# Mutating a minibinder against an ATP cone domain-containing protein

The target was an ATP cone domain-containing protein from an unclassified Sphingobacterium.

Target sequence: MLVKKYSGELVPFNSDSLRHSLTRSGANNEQVEKVYTQIKEKLFDGISTRELYQLAFEALKSQRNSFAARYSLKKHFVN

Starting minibinder: SEEEEEEEEEEEIEELMRKIMAAGEKVIRGEDKNPKAFKKFFKKSRKLMKKIKKLMTPEEYEEYKSLFQFFELIVELNAQ

Here is the predicted structure of the unmutated complex.
Amino acid sequence: MLVKKYSGELVPFNSDSLRHSLTRSGANNEQVEKVYTQIKEKLFDGISTRELYQLAFEALKSQRNSFAARYSLKKHFVN
Amino acid sequence: SEEEEEEEEEEEIEELMRKIMAAGEKVIRGEDKNPKAFKKFFKKSRKLMKKIKKLMTPEEYEEYKSLFQFFELIVELNAQ
């Protein structure tokens, strides 16, 4: 798969190497796969680094909204 | 109150996420190819991670951390 840098240069990107790098860094395998799957579904050949960054940011926002909802539920149950 | 503190933290977290988005875009665009833009992005990212850690389970935190490592790789890829 090729990724387009902001300069317009196309560079090879191996999504499996990215997954392995995240796993080797000590991240939990299940969580890595979940995040990776969400991003992988939207990958396409020639995708830009800007688009990749925005996809990652959207995934981050989605998870933040999810834990905020759970946090609100915990508050109701504790009281 | 606990509700007011939680709302203040959420607002602070959202602002920090917006700042991280903007800082990362500057690095990706190459508009600011000096180390300061890169350092600012990482500093804000770490600040966000500290604030969020207390609101998450350990499993959720590890997933979030993996996503930030992905951000770092994307930014680094563009800088090559």
């Amino acid at each position: 798969m090729l990724v387009k840098k902001y300069s317009g240069e196309l560079v090879p990107f191996n999504s499996d190497s990215l997954r392995h790098s995240l796993t080797r860094s000590g991240a939990n395998n299940e969580q890595v796969e979940k995040v990776y799957t969400q991003i992988k579904e939207k990958l396409f050949d020639g995708i830009s680094t800007r688009e990749l960054y925005q996809l990652a940011f959207e995934a981050l926002k989605s998870q933040r909204n999810s834990f905020a909802a759970r946090y609100s539920l915990k508050k109701h149950f504790v009281n | 109150s606990e509700e007011e503190e939680e709302e203040e933290e959420e607002e602070e977290i959202e602002e920090l996420m917006r700042k991280i988005m903007a800082a990362g875009e500057k690095v990706i665009r190459g508009e600011d190819k000096n180390p300061k833009a890169f350092k600012k992005f990482f500093k804000k990212s770490r600040k966000l991670m500290k604030k969020i850690k207390k609101l998450m389970t350990p499993e959720e935190y590890e997933e979030y951390k993996s996503l930030f490592q992905f951000f770092e790789l994307i930014v680094e890829l563009n800088a090559q």

All structures and binding effects here were computed, not measured, and experiments might show something different.

## Mutant 1

Checked p.Asn78Pro in silico; it looked like a downgrade from the starting design. Near the end of binder helix 3, Asn78 had hydrogen-bonded to and rested against target Thr49. The mutant could not be placed reliably on the target. Proline cannot donate a hydrogen bond and strains helices, either of which may have mattered.

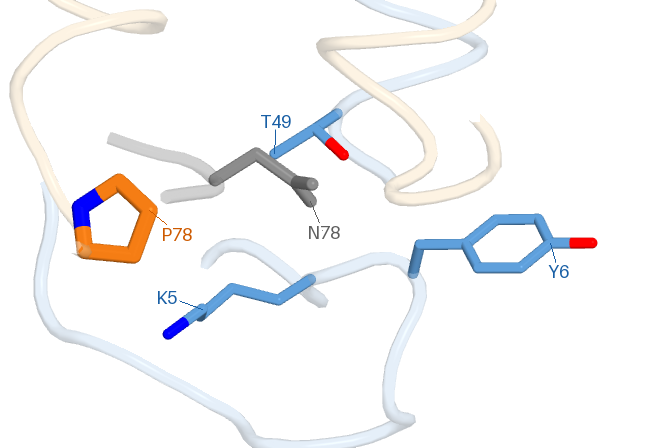
The p.Asn78Pro mutant overlaid on the earlier pose, with the old side chain gray, the new one orange and target Lys5, Tyr6 and Thr49 blue. Dashes in these pictures mark polar contacts in a single prediction; the discussion ignores those that don't recur across predictions.

## Mutant 2

The variant with p.Met21Leu, p.Ala23Leu, p.Ser66Ala and p.Phe71Met gave a predicted gain in affinity and became the current lead. Binder Leu21 retained the contacts with target Tyr53 and Phe57, while Met71 kept Tyr53, Ala56 and Leu60 but lost Phe57. Binder Ala66 only grazed target Leu22, and position 23 stayed outside the interface. These contacts did not explain the gain, and no single mutation could be credited.

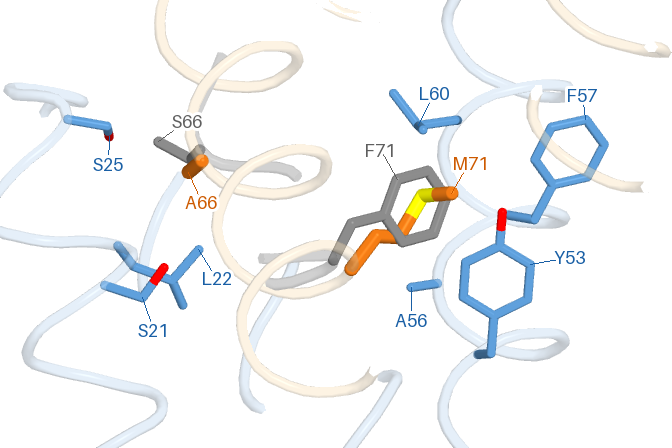
Mutations p.Phe71Met and p.Ser66Ala with target Leu22, Tyr53, Ala56, Phe57 and Leu60.

## Mutant 3

Combining p.Gly24Val, p.Arg29Leu, p.Glu63Thr and p.Ile74Asn was likely a major setback. No dependable pose emerged. Binder Ile74 had lain against target Thr49, Leu52 and Tyr53, a largely nonpolar patch that asparagine would suit poorly. Valine at binder position 24 might also have crowded Tyr53, and replacing Glu63 put its hydrogen bond to target Gln63 at risk. These effects could not be separated.

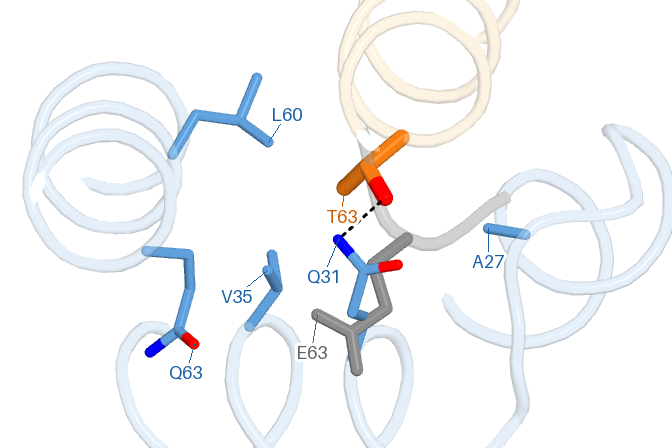
Mutation p.Glu63Thr with target Gln31, Val35, Leu60 and Gln63.

## Mutant 4

Modelled alone, p.Ala66Leu looked like a wash. Alanine on binder helix 3 had hardly reached target Leu22, whereas leucine met Leu22, Ala27, Gln31 and Val35. There was apparently room for a larger side chain, but filling it brought no clear benefit.

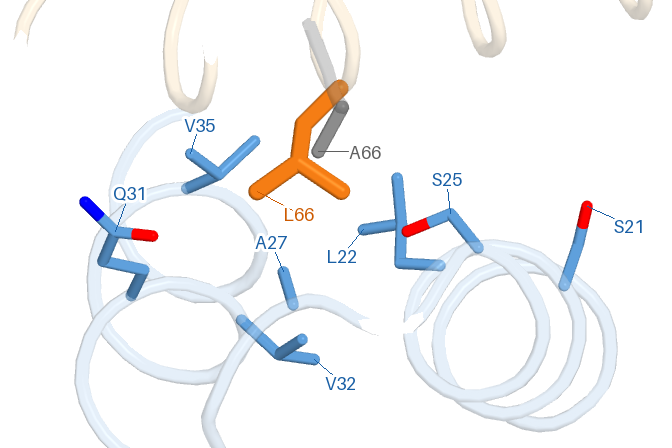
Mutation p.Ala66Leu with target Leu22, Ala27, Gln31 and Val35.

## Mutant 5

Variant p.Phe41Leu showed essentially no change in predicted affinity. From binder helix 2, Phe41 had reached target Tyr53, but the smaller leucine made no lasting contact. The ring seemed dispensable, perhaps because binder helices 1 and 3 already surrounded that tyrosine.

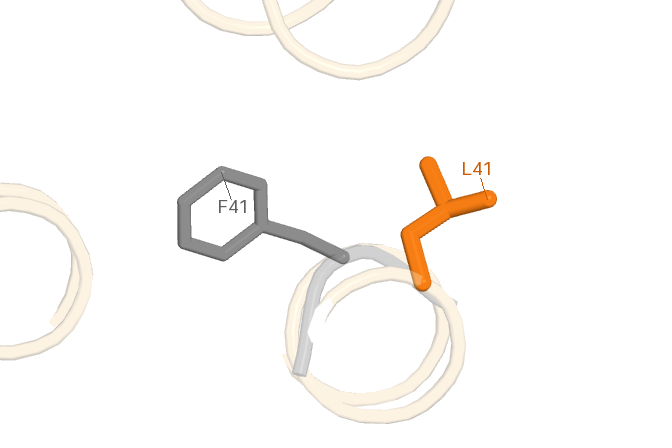
Mutation p.Phe41Leu, with the old binder overlaid on the new pose and no target residue close enough to draw.

## Mutant 6

Together, p.Leu21His, p.Glu59Met, p.Phe68Tyr and p.Leu77Phe were likely a setback. Binder His21 still met target Tyr53 and Phe57, though with a more polar ring. Binder Tyr68 lost phenylalanine's contact with target Leu60, and Met59 gave up a faint one with Gln31. Binder Phe77 added target Lys5 and Thr49 to Val3, Val11 and Phe13. Extra polarity at binder positions 21 and 68 may have outweighed that broader reach.

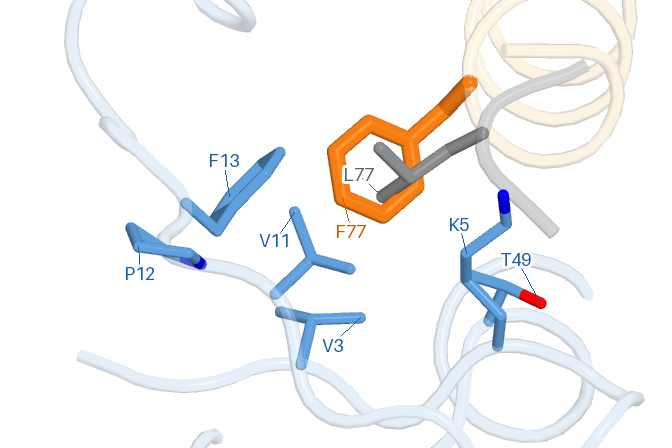
Mutation p.Leu77Phe with target Val3, Lys5, Val11, Phe13 and Thr49.

## Mutant 7

Checked p.Glu6Leu, p.Glu10Arg, p.Glu25Arg and p.Phe68Pro together in silico; they looked like a severe downgrade. The complex had no trustworthy pose. Proline in the middle of binder helix 3, where Phe68 had touched target Leu60, was a plausible cause. The mutant also removed three acidic residues from helix 1, including Glu25, which had hydrogen-bonded to target Gln54, and introduced arginine near target Arg64.

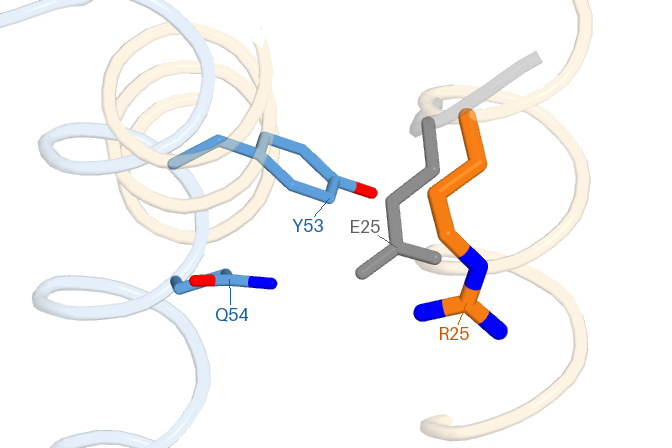
Mutation p.Glu25Arg with target Tyr53 and Gln54, the mutant overlaid on the earlier pose.

## Mutant 8

The variant carrying p.Glu25Leu, p.Phe68Met, p.Gln69Asn and p.Phe70Trp left computed affinity about level. Binder Trp70 kept target Leu18 and Ile39, exchanged Ala56 for Leu22 and Tyr36, and hydrogen-bonded to the Leu18 backbone. Binder Met68 preserved the contact with target Leu60. Meanwhile, binder Leu25 could not bond to target Gln54, and the shorter Asn69 no longer reached Ser25. Gains and losses may have cancelled.

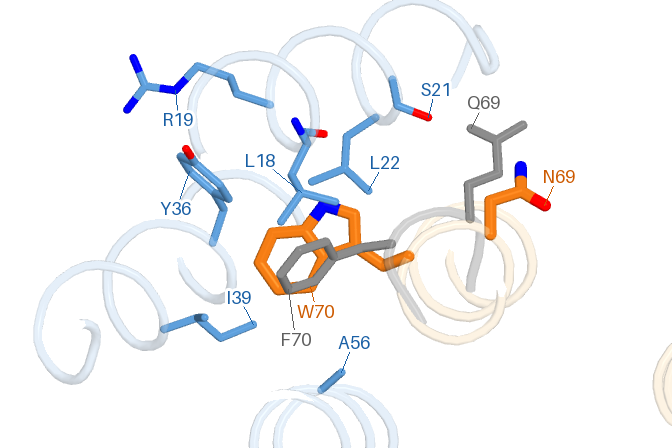
Mutations p.Phe70Trp and p.Gln69Asn with target Leu18, Leu22, Tyr36, Ile39 and Ala56.

## Mutant 9

The set of p.Glu2Ile, p.Gly30Arg, p.Glu60Asp and p.Phe70Met was likely a wash. Binder Met70 met the same target residues as phenylalanine, Leu18, Ile39 and Ala56, suggesting that this pocket did not require a ring. Shortening binder Glu60 to aspartate broke its salt bridge with target Arg70 at no evident net cost. Binder positions 2 and 30 had only marginal contact at most.

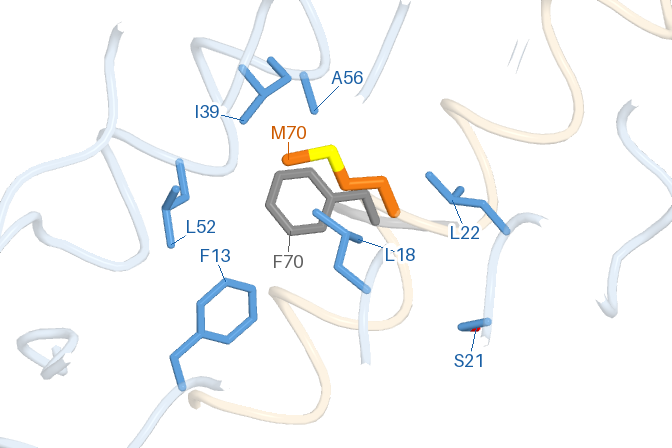
Mutation p.Phe70Met with target Leu18, Ile39 and Ala56.

## Mutant 10

Modelled as a group, p.Phe41His, p.Ile52Glu and p.Gln80Lys looked neutral. Like leucine before it, binder His41 lost touch with target Tyr53, and Glu52 merely brushed Phe67. The binder's terminal Lys80 formed a backbone hydrogen bond with target Lys5, where glutamine had made only a glancing contact. Such a bond need not depend on the new side chain.

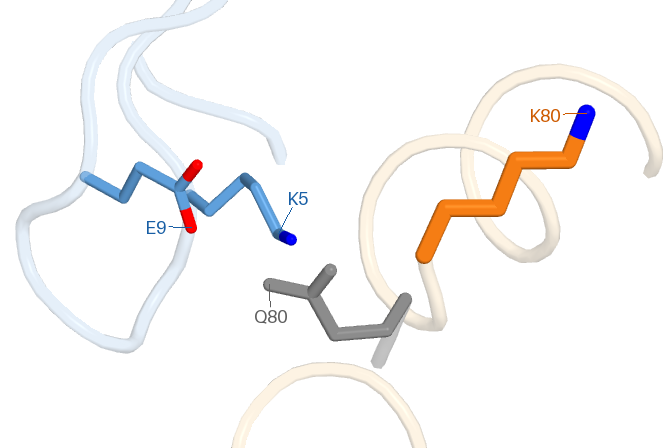
Mutation p.Gln80Lys with target Lys5 and Glu9.

## Mutant 11

Variant p.Phe70Trp, this time alone, produced no real shift in predicted affinity. The binder's tryptophan sat against target Leu18, Ile39 and Ala56, as phenylalanine had, without the hydrogen bond seen in mutant 8. The pocket seemed to accept extra bulk without rewarding it.

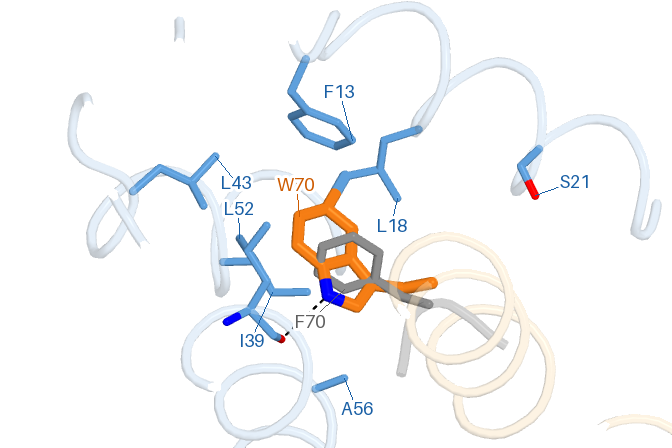
Mutation p.Phe70Trp with target Phe13, Leu18, Ile39 and Ala56.

## Mutant 12

The combination of p.Leu21Phe, p.Tyr64Arg, p.Met71Leu and p.Ile74Thr was likely a wash. Binder Phe21 added target Gln54 and a backbone hydrogen bond with Tyr53. Binder Arg64 retained tyrosine's contacts with target Leu60, Gln63 and Arg64 and bonded to the Gln63 backbone. However, binder Leu71 lost target Leu60, and Thr74 lost Thr49. Thinner coverage from helix 3 may have offset gains elsewhere.

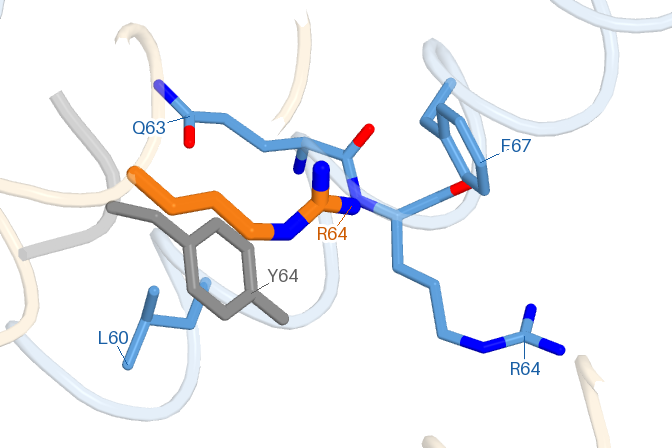
Mutation p.Tyr64Arg with target Leu60, Gln63, Arg64 and Phe67.

## Mutant 13

Checked p.Ile74Tyr in silico; it looked like a downgrade. The binder's isoleucine had fitted among target Thr49, Leu52 and Tyr53, but the tyrosine mutant found no convincing pose. Since the smaller threonine had been tolerated in mutant 12, the large ring probably exceeded the available space.

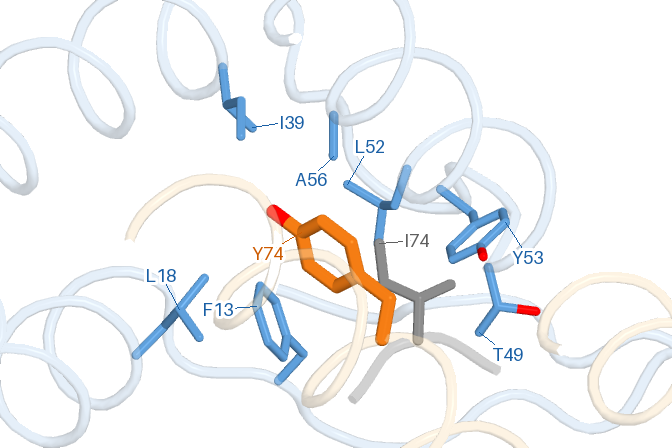
Mutation p.Ile74Tyr with target Thr49, Leu52 and Tyr53.

## Mutant 14

Variant p.Tyr64Phe was predicted to bind about as well as the current lead. Binder Phe64 kept target Leu60 and Gln63, lost target Arg64 and gained a backbone hydrogen bond with Gln63. The tyrosine hydroxyl appeared to contribute little.

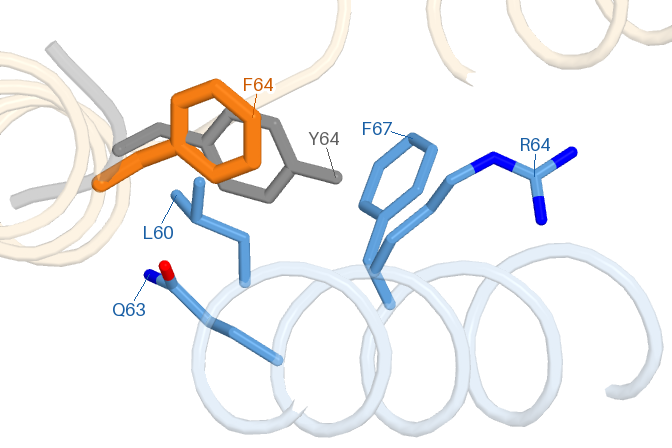
Mutation p.Tyr64Phe with target Leu60, Gln63 and Arg64.

## Mutant 15

On its own, p.Leu21Phe was likely an improvement, and it was carried into the current lead. From binder helix 1, phenylalanine kept leucine's contacts with target Tyr53 and Phe57 and added a backbone hydrogen bond with Tyr53. A broad nonpolar ring plausibly suited these two aromatic residues, even though the bond between binder Glu25 and target Gln54 disappeared. The other mutations in mutant 12 may have masked this benefit.

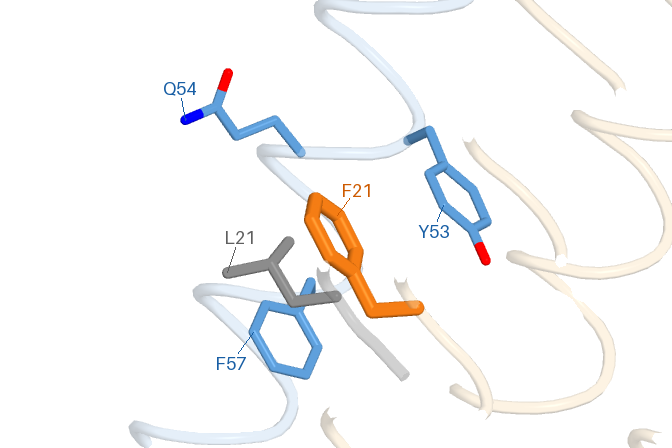
Mutation p.Leu21Phe with target Tyr53, Gln54 and Phe57.

## Mutant 16

Modelled together, p.Glu59Gln, p.Glu62Ile and p.Glu63Ile looked like a large upgrade, and all three entered the current lead. Binder Glu62 had only skimmed target Gln31, whereas Ile62 settled against Ser25, Gly26 and Ala27. Binder Ile63 gave up target Phe67 and a salt bridge with Arg70, kept Gln31 and gained Leu22, Val35 and Gln63. Binder Gln59 made no persistent contact. Covering this uncharged surface with isoleucines instead of carboxylates probably helped, though none of these mutations was tested alone.

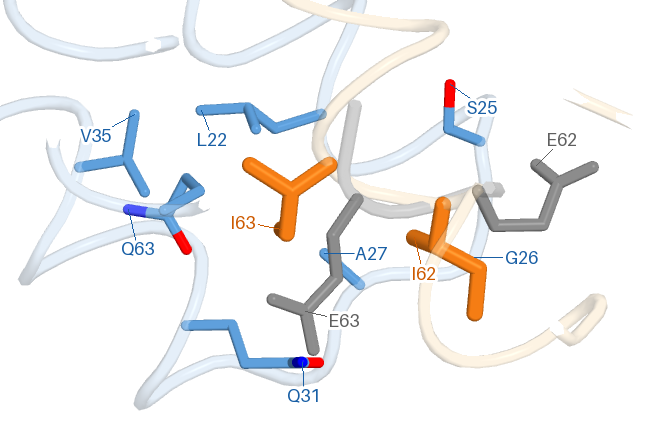
Mutations p.Glu63Ile and p.Glu62Ile with target Leu22, Ser25, Ala27, Gln31 and Val35, the old binder overlaid on the new pose.

## Mutant 17

Variant p.Glu3Gln left predicted affinity roughly unchanged and was not kept. Near the start of binder helix 1, glutamate had touched target Lys75, while glutamine touched Tyr71 instead. Charge at this peripheral position seemed to matter little.

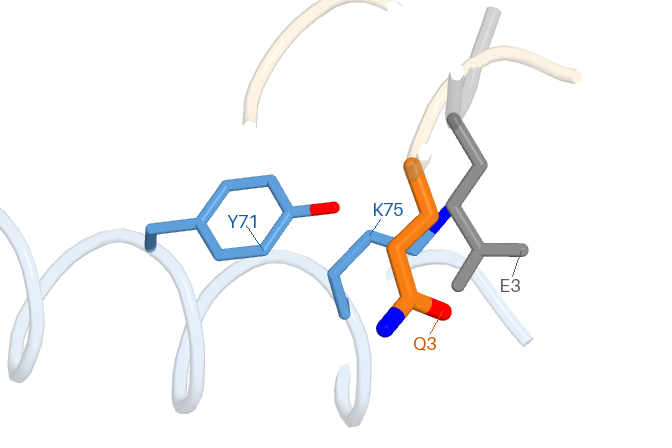
Mutation p.Glu3Gln with target Tyr71 and Lys75.

## The best design and what the predictions favored

Mutant 16 was the best overall, with a confidently modelled interface and far better predicted binding than the start. Relative to that start, it carried p.Met21Phe, p.Ala23Leu, p.Glu59Gln, p.Glu62Ile, p.Glu63Ile, p.Ser66Ala and p.Phe71Met.

Final sequence: SEEEEEEEEEEEIEELMRKIFALGEKVIRGEDKNPKAFKKFFKKSRKLMKKIKKLMTPQEYIIYKALFQFMELIVELNAQ

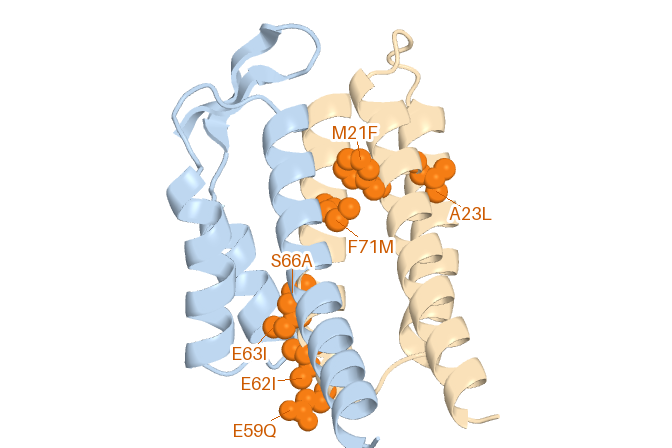
The final complex, with the target pale blue, the binder pale orange and side chains that differ from the start as orange spheres.

The predictions favored a largely nonpolar face built from binder helices 1 and 3. Binder Met17, Phe21, Ile28, Leu67 and Met71 covered the target helix bearing Tyr53, Phe57 and Leu60, and phenylalanine at position 21 was the only isolated improvement. Isoleucines at binder positions 62 and 63, facing the target's Leu22 to Val35 region, accompanied the largest gain.

Binder position 70 accepted several large hydrophobic side chains near target Leu18, whereas position 74 favored a compact one beside Leu52. Binder Leu77 covered target Val3, Val11 and Phe13. Polar residues held the margins, with binder Asn78 bonding to target Thr49, and Glu7 and Glu10 pairing with target Lys75 and Arg64, although those final salt bridges were not tested individually.

The predictions argued against proline in binder helix 3 and tyrosine at position 74. Less certainly, because the mutations came in groups, they discouraged asparagine at 74 and more polar rings at 21 and 68. Extra bulk at binder positions 66 and 70 offered no predicted advantage.